Side-chain replacements in an antibody Fv against aspartate 1-decarboxylase

This site on aspartate 1-decarboxylase from Bacteroidota poses a mixed chemical problem: an acidic helix lies among basic side chains and hydrophobic patches, and a binder must accommodate all three. Every structure and effect described here is a computed prediction, with no binding measurement behind it.

Target sequence: MLIQLLRTKIQQLVVSESSISYPGSIALPDELIEAAGLRLFELVHVNNATNGNRIITYVVRSKNEGLVTVNGAASKLFNKGDLIHVLAFGYFTEEDAVGFEPRIIYADAENRLIEAKTYAF

Starting Fv: VH: EVQLVQSGAEVKKPGSSVKVSCKASGGSFNKYGYSWVRQAPGQGLEWMGGIVPRFGMTNYAQKFQGRVTITADESTSTAYMELSSLRSEDTAVYYCARARRYAMSSLFGSWGQGTLVTVSS VL: NFMLTQPHSVSESPGKTVTISCTRSSGSIDDSLIYWYQQRPGSAPTTVIYRDNKRPSGVPDRFSGSIDSSSNSASLTISGLKTEDEADYYCQSKDYDVHSGVFGGGTKLTVL

Predicted structure:
């Protein structure tokens, strides 16, 4: 049996821009993608802590170190300056789920990595 | 201006290990990622792996997984690369490179002078 | 996993323009950013282009980078070629599946 657990979360990102004209996605800085162990095109949930909106989308790389962009039609749910969290989930066997600790990544107001840690459930 | 100063050339026997150092001057050691790139005689550049010292994050090229260990010592502003089970094809110049941010595999802004490691039987 | 393919060598006369290609074997060239390094004989590499088309401070504006999505390639262009530009040039990109750095095979530029 597979169960779904939080695999990683990036907290406290600030939306740099939103763009209706680009294909649906969230663009993240390389250092956050790497620290979080995300892949390109990986499915993520994006929670808007500023307004309560939530989307499901996929990860692309950002062209700039601090640039976080919400692309496509979902961009209408996000404004520049909004605080967001990005969550990725994985499927685990019950054996692999034992003692699993998700990776939690924190960013500063310029979307730079400031902390990476794991939680015990 | 940052400078990366590497340890001196080494001659090793097959089956032994080598540990190359890379001392960063100019402060702010923990604000960057560091990578190791090697170049065999007459050959191209090959990425071996990297470290983000502040967060203890490492990543290794699959080819070197299990043989390479990359570490850092914050108190001396020094990154290290240890390659074990040396073979003659490991004869190369080993470069350290500092990324402009927390990258481990790209964005190299500064390079060390290189360390020749010769593996001879 | 992908490879970056560069021509083995290129040559051109001083004052002319040369372009060095870097073709990605699988996946899109647009999936990750491209970096270019110059390595003169006996020296460590130096960065001449980052993030596809940006120049670090101190790199002459005759160096430029570009992306061609239709050919799945990147290019380093050097105009006003000088004898001091004679070097090996490497493109690099990131493989986000394994978070590894991928170098092209390198191109020897000869200025005749």
């Amino acid at each position: 049996m597979l169960i779904q657990l939080l695999r990683t979360k990036i907290q406290q990102l600030v939306v740099s821009e939103s763009s209706i004209s680009y294909p649906g996605s969230i663009a993240l800085p390389d250092e956050l993608i790497e620290a979080a162990g995300l892949r390109l095109f990986e499915l993520v949930h994006v929670n808007n802590a500023t307004n309560g909106n939530r989307i499901i989308t996929y990860v692309v790389r950002s062209k700039n170190e601090g640039l976080v962009t919400v692309n496509g039609a979902a961009s209408k749910l996000f404004n520049k300056g909004d605080l967001i969290h990005v969550l990725a989930f994985g499927y685990f066997t019950e054996e692999d789920a034992v003692g699993f600790e998700p990776r939690i990544i924190y960013a500063d107001a310029e979307n730079r990595l400031i902390e990476a840690k794991t939680y015990a459930f | 201006e940052v400078q990366l100063v590497q340890s001196g050339a080494e001659v090793k026997k097959p089956g032994s290990s080598v540990k190359v150092s890379c001392k960063a001057s100019g402060g702010s050691f923990n604000k960057y990622g560091y990578s190791w790139v090697r170049q065999a005689p007459g050959q191209g550049l090959e990425w071996m792996g990297g470290i983000v010292p502040r967060f203890g994050m490492t990543n290794y090229a699959q080819k070197f997984q299990g043989r390479v260990t990359i570490t850092a010592d914050e108190s001396t502003s020094t990154a290290y690369m240890e390659l074990s089970s040396l073979r003659s094809e490991d004869t190369a110049v080993y470069y350290c490179a500092r990324a402009r941010r927390y990258a481990m595999s790209s964005l190299f802004g500064s390079w060390g002078q290189g360390t020749l490691v010769t593996v001879s039987s | 996993n992908f490879m970056l393919t560069q021509p083995h060598s290129v040559s051109e006369s001083p004052g002319k323009t040369v372009t060095i290609s870097c073709t990605r074997s699988s996946g899109s060239i647009d999936d990750s950013l491209i970096y270019w390094y110059q390595q003169r004989p006996g020296s460590a590499p130096t960065t001449v282009i980052y993030r596809d088309n940006k120049r670090p401070s101190g790199v002459p504006d005759r160096f430029s980078g570009s992306i061609d999505s239709s050919s799945n390639s990147a290019s380093l262009t050097i105009s006003g070629l000088k004898t001091e530009d004679e070097a090996d040039y490497y493109c690099q990109s990131k493989d986000y599946d394994v978070h590894s750095g991928v170098f092209g095979g390198g191109t020897k530029l000869t200025v005749l």

Binder residues carry HC or LC for heavy or light chain, and residues without either label are the target's. Numbering is sequential along each chain. Each variant is built from the incumbent, the best design so far, and compared with it.

The first variant combines HC R101L in CDR-H3 with LC S32D in CDR-L1, and it underperforms in silico. HC Leu101 still touches Glu65 but gives up the arginine's contact with like-charged Arg112, while LC Asp32 gains a backbone hydrogen bond to Arg61. Neither replacement can be blamed separately.

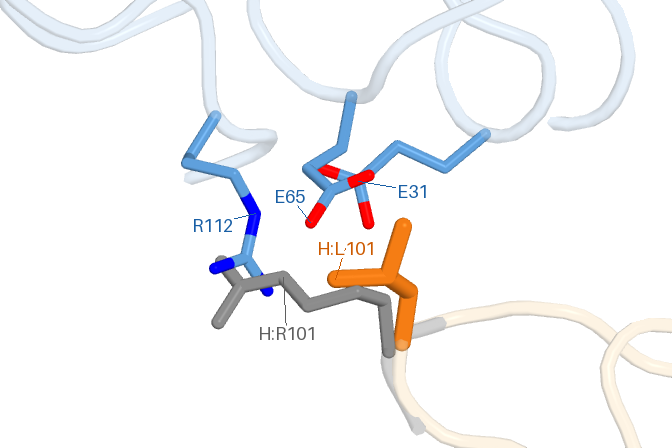
HC R101L near Glu31, Glu65 and Arg112, with the old side chain gray, the new one orange and target residues blue. The close-ups each come from a single predicted structure, whose polar contacts are dashed; a bond that most other predictions lack is treated as absent in the text.

LC D97N in CDR-L3 is predicted to be harmless. The neutral amide loses the salt bridge to Arg39 and only grazes that residue, suggesting that the charge pair contributes little. The starting design remains the incumbent.

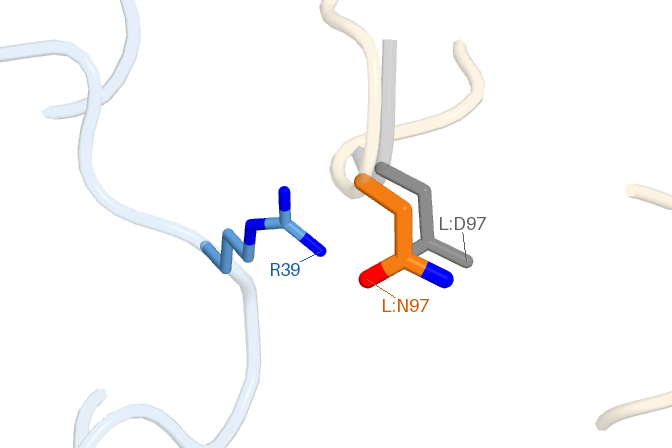
LC D97N beside target Arg39.

With HC R101K, predicted affinity rises. The lysine leaves Glu65 and Arg112 to rest against Leu113, and the Fv repositions. HC Arg100 gains a salt bridge to Asp30, while HC Phe55 moves from Leu113, Ile114 and Glu115 to Arg103 and Thr118. Relief of repulsion from Arg112 may contribute, although much else changes. This variant becomes the incumbent.

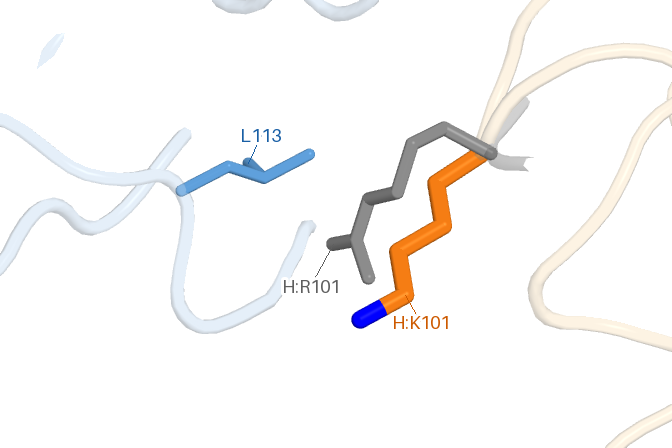
HC R101K near target Leu113, with the old binder laid onto the new pose.

Pairing HC M104P in CDR-H3 with LC D31L in CDR-L1 is computed to be unfavorable. The proline meets Glu34, where methionine has no consistent partner. The leucine keeps Leu40 and adds Phe41 and a backbone hydrogen bond to Arg61. However, the pose shifts, returning HC Phe55 to its earlier partners and breaking the bridge from HC Arg100 to Asp30.

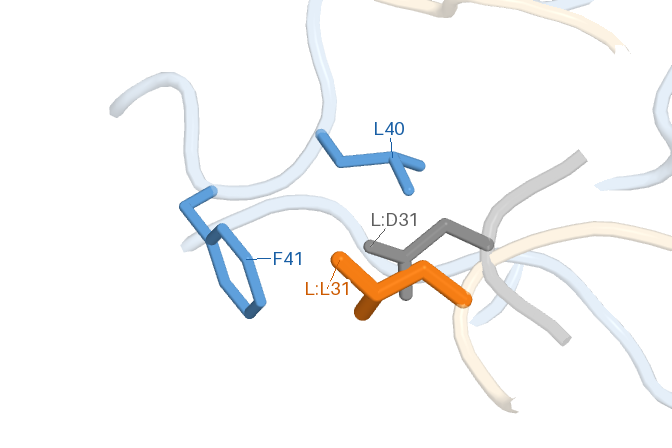
LC D31L beside target Leu40 and Phe41.

LC D31L alone also lowers predicted affinity. It makes the same local gains, but HC Arg100 loses its contacts with Glu31 and Glu34, and LC Tyr96 its hydrogen bond to Glu34. New salt bridges elsewhere apparently do not compensate, so a sensible hydrophobic match can still be a net cost.

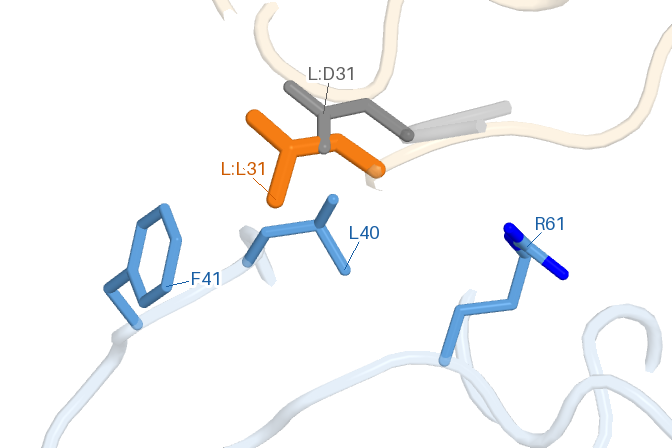
LC D31L with target Leu40, Phe41 and Arg61.

HC M57L in CDR-H2 underperforms in silico. Methionine touches Arg103, and leucine adds Ala35 and Ala116, but the pose again shifts, with HC Phe55 moving back and HC Arg100 leaving Asp30. A branched side chain may fit the incumbent's pose less well than flexible methionine.

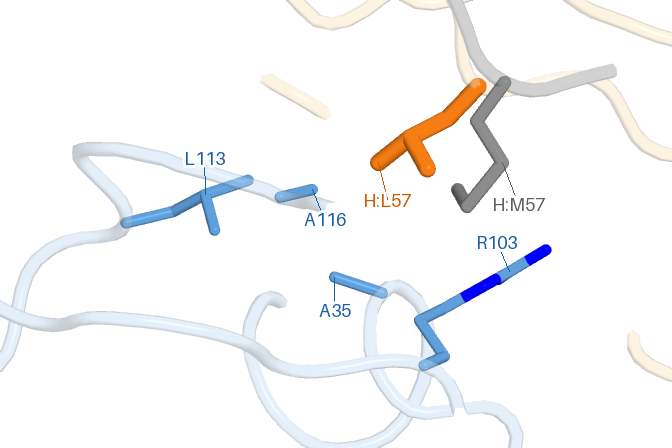
HC M57L near target Ala35, Arg103, Leu113 and Ala116, with the old binder laid onto the new pose.

For LC K54G in CDR-L2, predicted affinity falls sharply. Neither residue holds a consistent target contact here, so local contacts do not explain it. The same rearrangement of HC Phe55 and HC Arg100 appears, and glycine may act indirectly by loosening its loop.

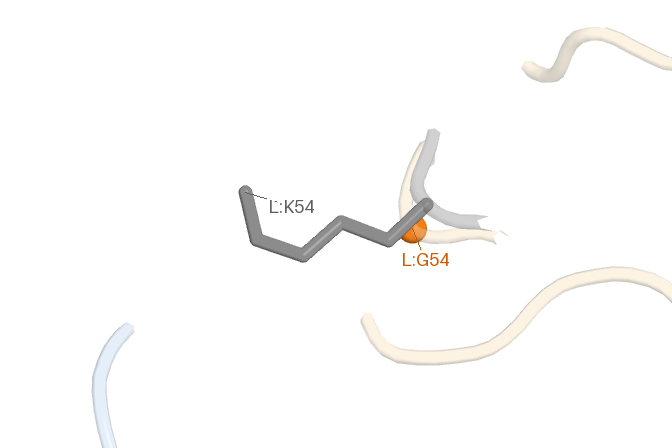
LC K54G, with the old binder laid onto the new pose and no target residue close enough to draw.

HC M57I is predicted to be very harmful. Isoleucine trades Arg103 for Ala35 and Ala116, and the pose shifts as it does with leucine. Branching nearer the backbone may be harder still to accommodate. The HC Lys101 design remains the incumbent.

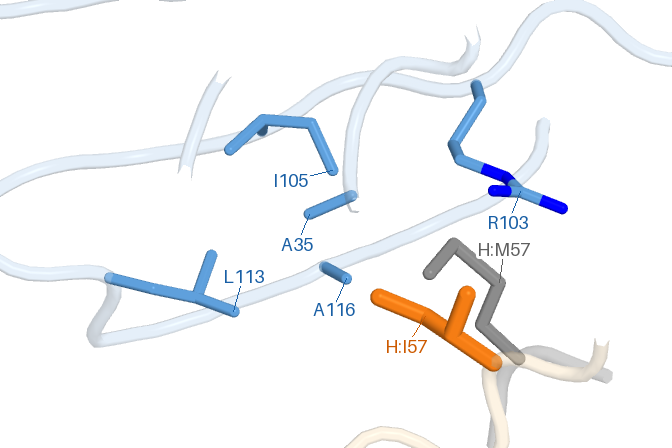
HC M57I near target Ala35, Arg103, Ile105, Leu113 and Ala116, with the old binder laid onto the new pose.

A variant carrying HC K101R and HC A103L outperforms the incumbent in silico and takes its place. The restored arginine exchanges Leu113 for salt bridges with Glu31 and Glu65, despite nearby Arg112. HC Leu103 covers Asp30, Glu31 and Glu34, where alanine reaches only Glu34. The pose shifts, HC Phe55 returns to the Leu113 stretch, and HC Arg100 releases Asp30. This step does not separate the replacements, but the result differs from the start only by HC A103L. That points to a benefit from leucine, plausibly through packing against the methylene groups of the acidic helix.

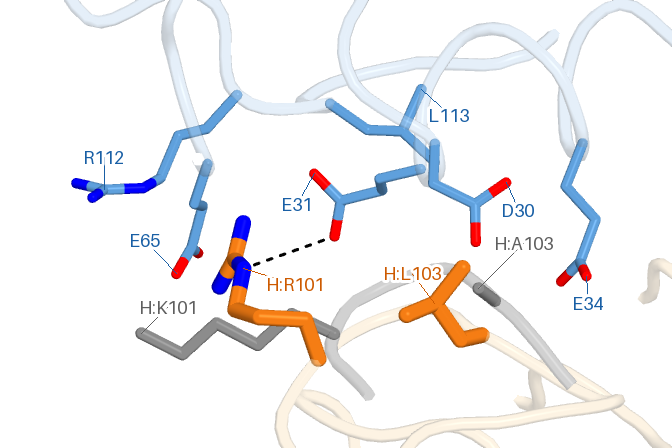
HC K101R and HC A103L among target Asp30, Glu31, Glu34, Glu65, Arg112 and Leu113, with the old binder laid onto the new pose.

With HC F55I in CDR-H2, predicted affinity is much lower. Isoleucine retains Glu115 and Ala116 but loses Leu113 and Ile114. Neighboring HC Arg54 picks up Ile114, yet this seems a poor substitute for the broad face of the ring.

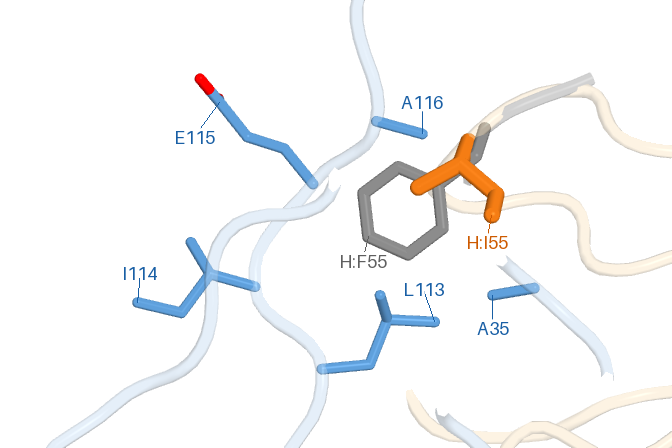
HC F55I with target Ala35, Leu113, Ile114, Glu115 and Ala116.

LC D97S leaves predicted affinity about level and is not carried forward. Like asparagine, serine forfeits the salt bridge and scarcely reaches Arg39, reinforcing the inference that this pairing is dispensable.

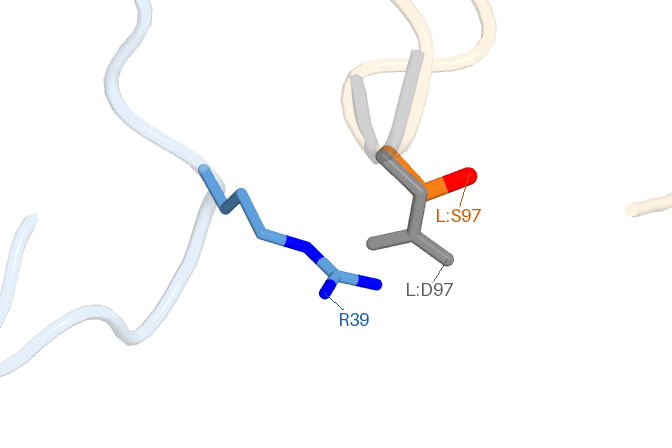
LC D97S beside target Arg39.

HC L107D in CDR-H3 is computed to be favorable and joins the incumbent. Neither side chain engages the target consistently, so the contacts offer no explanation. An effect on loop conformation is one possibility.

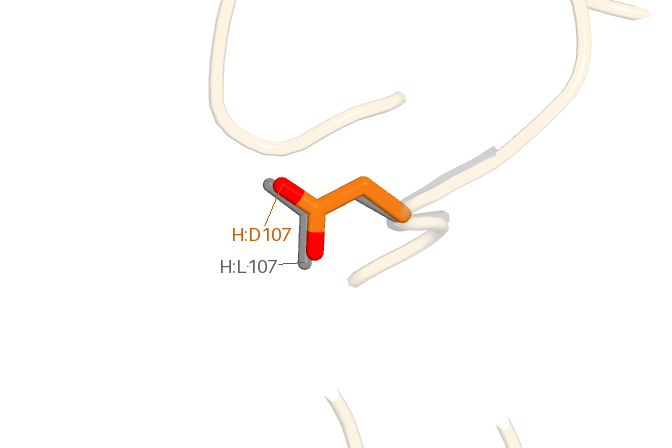
HC L107D, with no target residue close enough to draw.

HC M57W is predicted to be helpful and is also kept. Methionine in this incumbent touches only Ala35, whereas the indole spans Ala35, Arg103, Ile105, Leu113 and Ala116. HC Arg54 gains a salt bridge to Glu115 and a hydrogen bond to the Ile114 backbone, although HC Phe55 loses Ile114. A large, flat ring probably fills this mostly nonpolar patch as leucine and isoleucine cannot, with the caveat that those variants come from a different incumbent and pose.

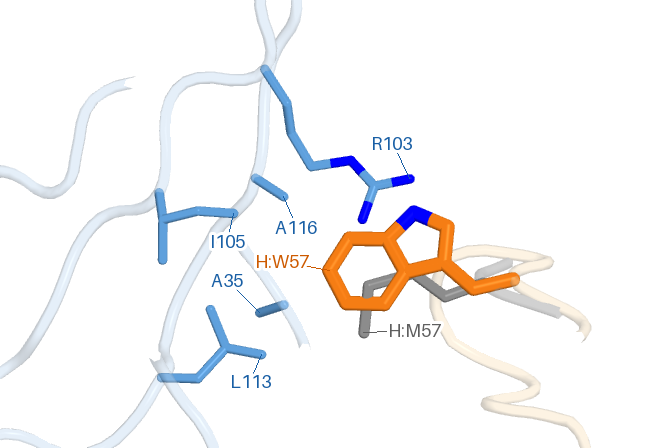
HC M57W among target Ala35, Arg103, Ile105, Leu113 and Ala116.

HC Y102F in CDR-H3 is computed to be roughly neutral. Phenylalanine preserves the packing against Glu31 and Leu113 and the backbone hydrogen bond to Glu31, so the hydroxyl appears unnecessary. The incumbent keeps its tyrosine.

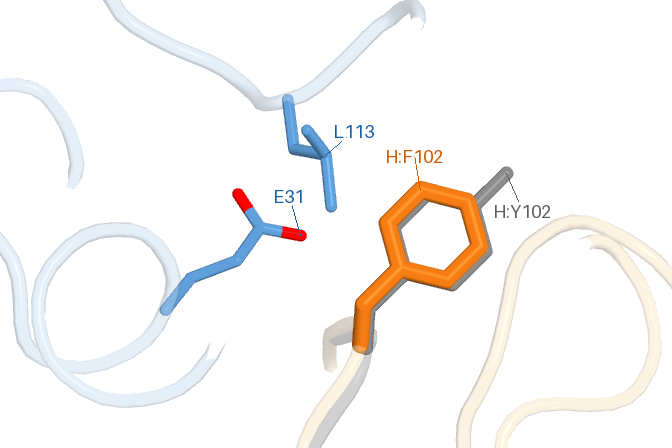
HC Y102F beside target Glu31 and Leu113.

Predicted affinity falls with HC Y102R. Arginine keeps the same partners and even adds a hydrogen bond to the Leu113 backbone, but HC Arg54 loses its bond to Ile114 and LC Leu33 leaves Asp30. Since both aromatics are tolerated, a ring probably suits this spot better than a charge that must shed water.

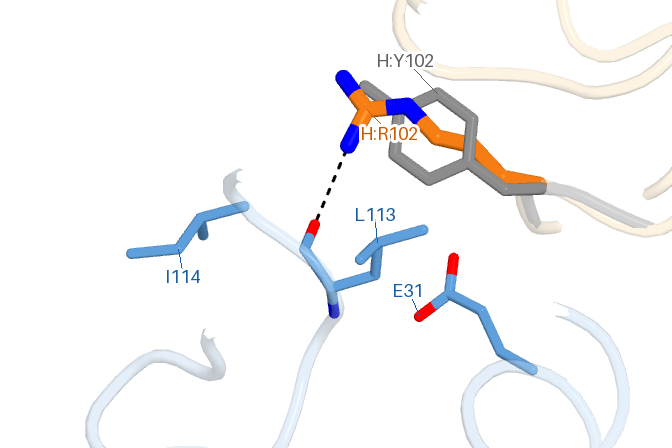
HC Y102R with target Glu31, Leu113 and Ile114.

LC Y35W in CDR-L1 performs about like the incumbent in silico and is not adopted. Either ring merely brushes Asp30, so the added bulk seems to find nothing to grip.

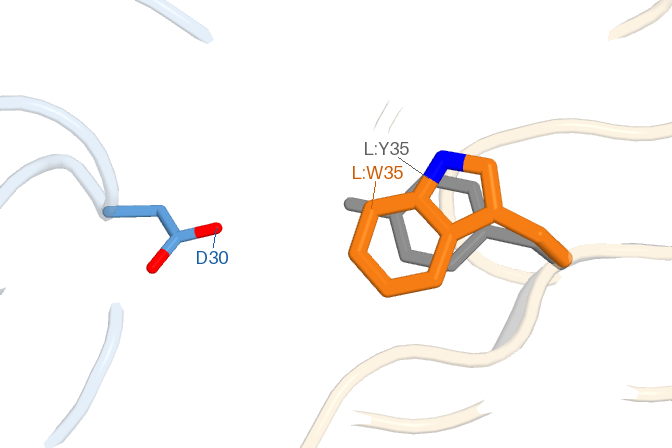
LC Y35W near target Asp30.

The best design overall carries HC M57W, HC A103L and HC L107D, with the light chain unchanged. Its predicted affinity is far higher than that of the start, and its interface is modelled with confidence.

Final Fv: VH: EVQLVQSGAEVKKPGSSVKVSCKASGGSFNKYGYSWVRQAPGQGLEWMGGIVPRFGWTNYAQKFQGRVTITADESTSTAYMELSSLRSEDTAVYYCARARRYLMSSDFGSWGQGTLVTVSS VL: NFMLTQPHSVSESPGKTVTISCTRSSGSIDDSLIYWYQQRPGSAPTTVIYRDNKRPSGVPDRFSGSIDSSSNSASLTISGLKTEDEADYYCQSKDYDVHSGVFGGGTKLTVL

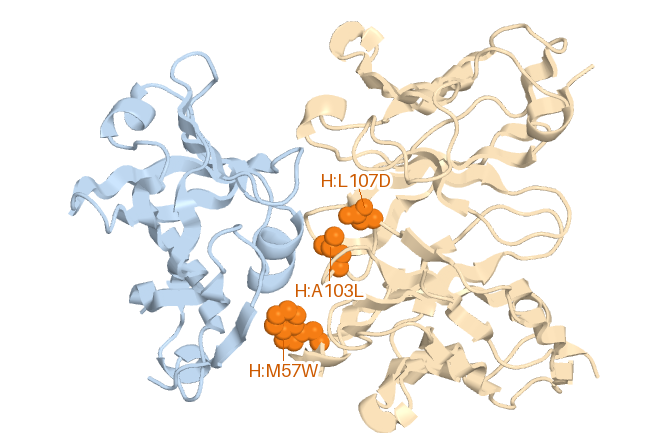
The final complex, with the target pale blue, the binder pale orange and the side chains changed by HC M57W, HC A103L and HC L107D as orange spheres.

Against this target, the predictions favor broad packing surrounded by complementary charge. That means aromatic rings at HC 55 and HC 102 around Leu113, tryptophan at HC 57 over the Ala35 and Ile105 patch, and leucine at HC 103 on the acidic helix. Aspartate is preferred to leucine at HC 107, for unclear reasons. In the final model, HC Arg101 and LC Arg51 pair with Glu65, LC Lys94 bridges Asp30 and Glu34, and LC Tyr96 and LC His99 cover Ile33, though no variant tests these light-chain positions. The charge at LC 97 and the hydroxyl at HC 102 look optional.

The predictions disfavor isoleucine at HC 55, branched aliphatics at HC 57, arginine at HC 102, leucine at LC 31 and glycine at LC 54, whose lysine hydrogen bonds to Asn64 in the final model. Several of these replacements add local contacts, so any such gain needs weighing against what the rest of the interface gives up.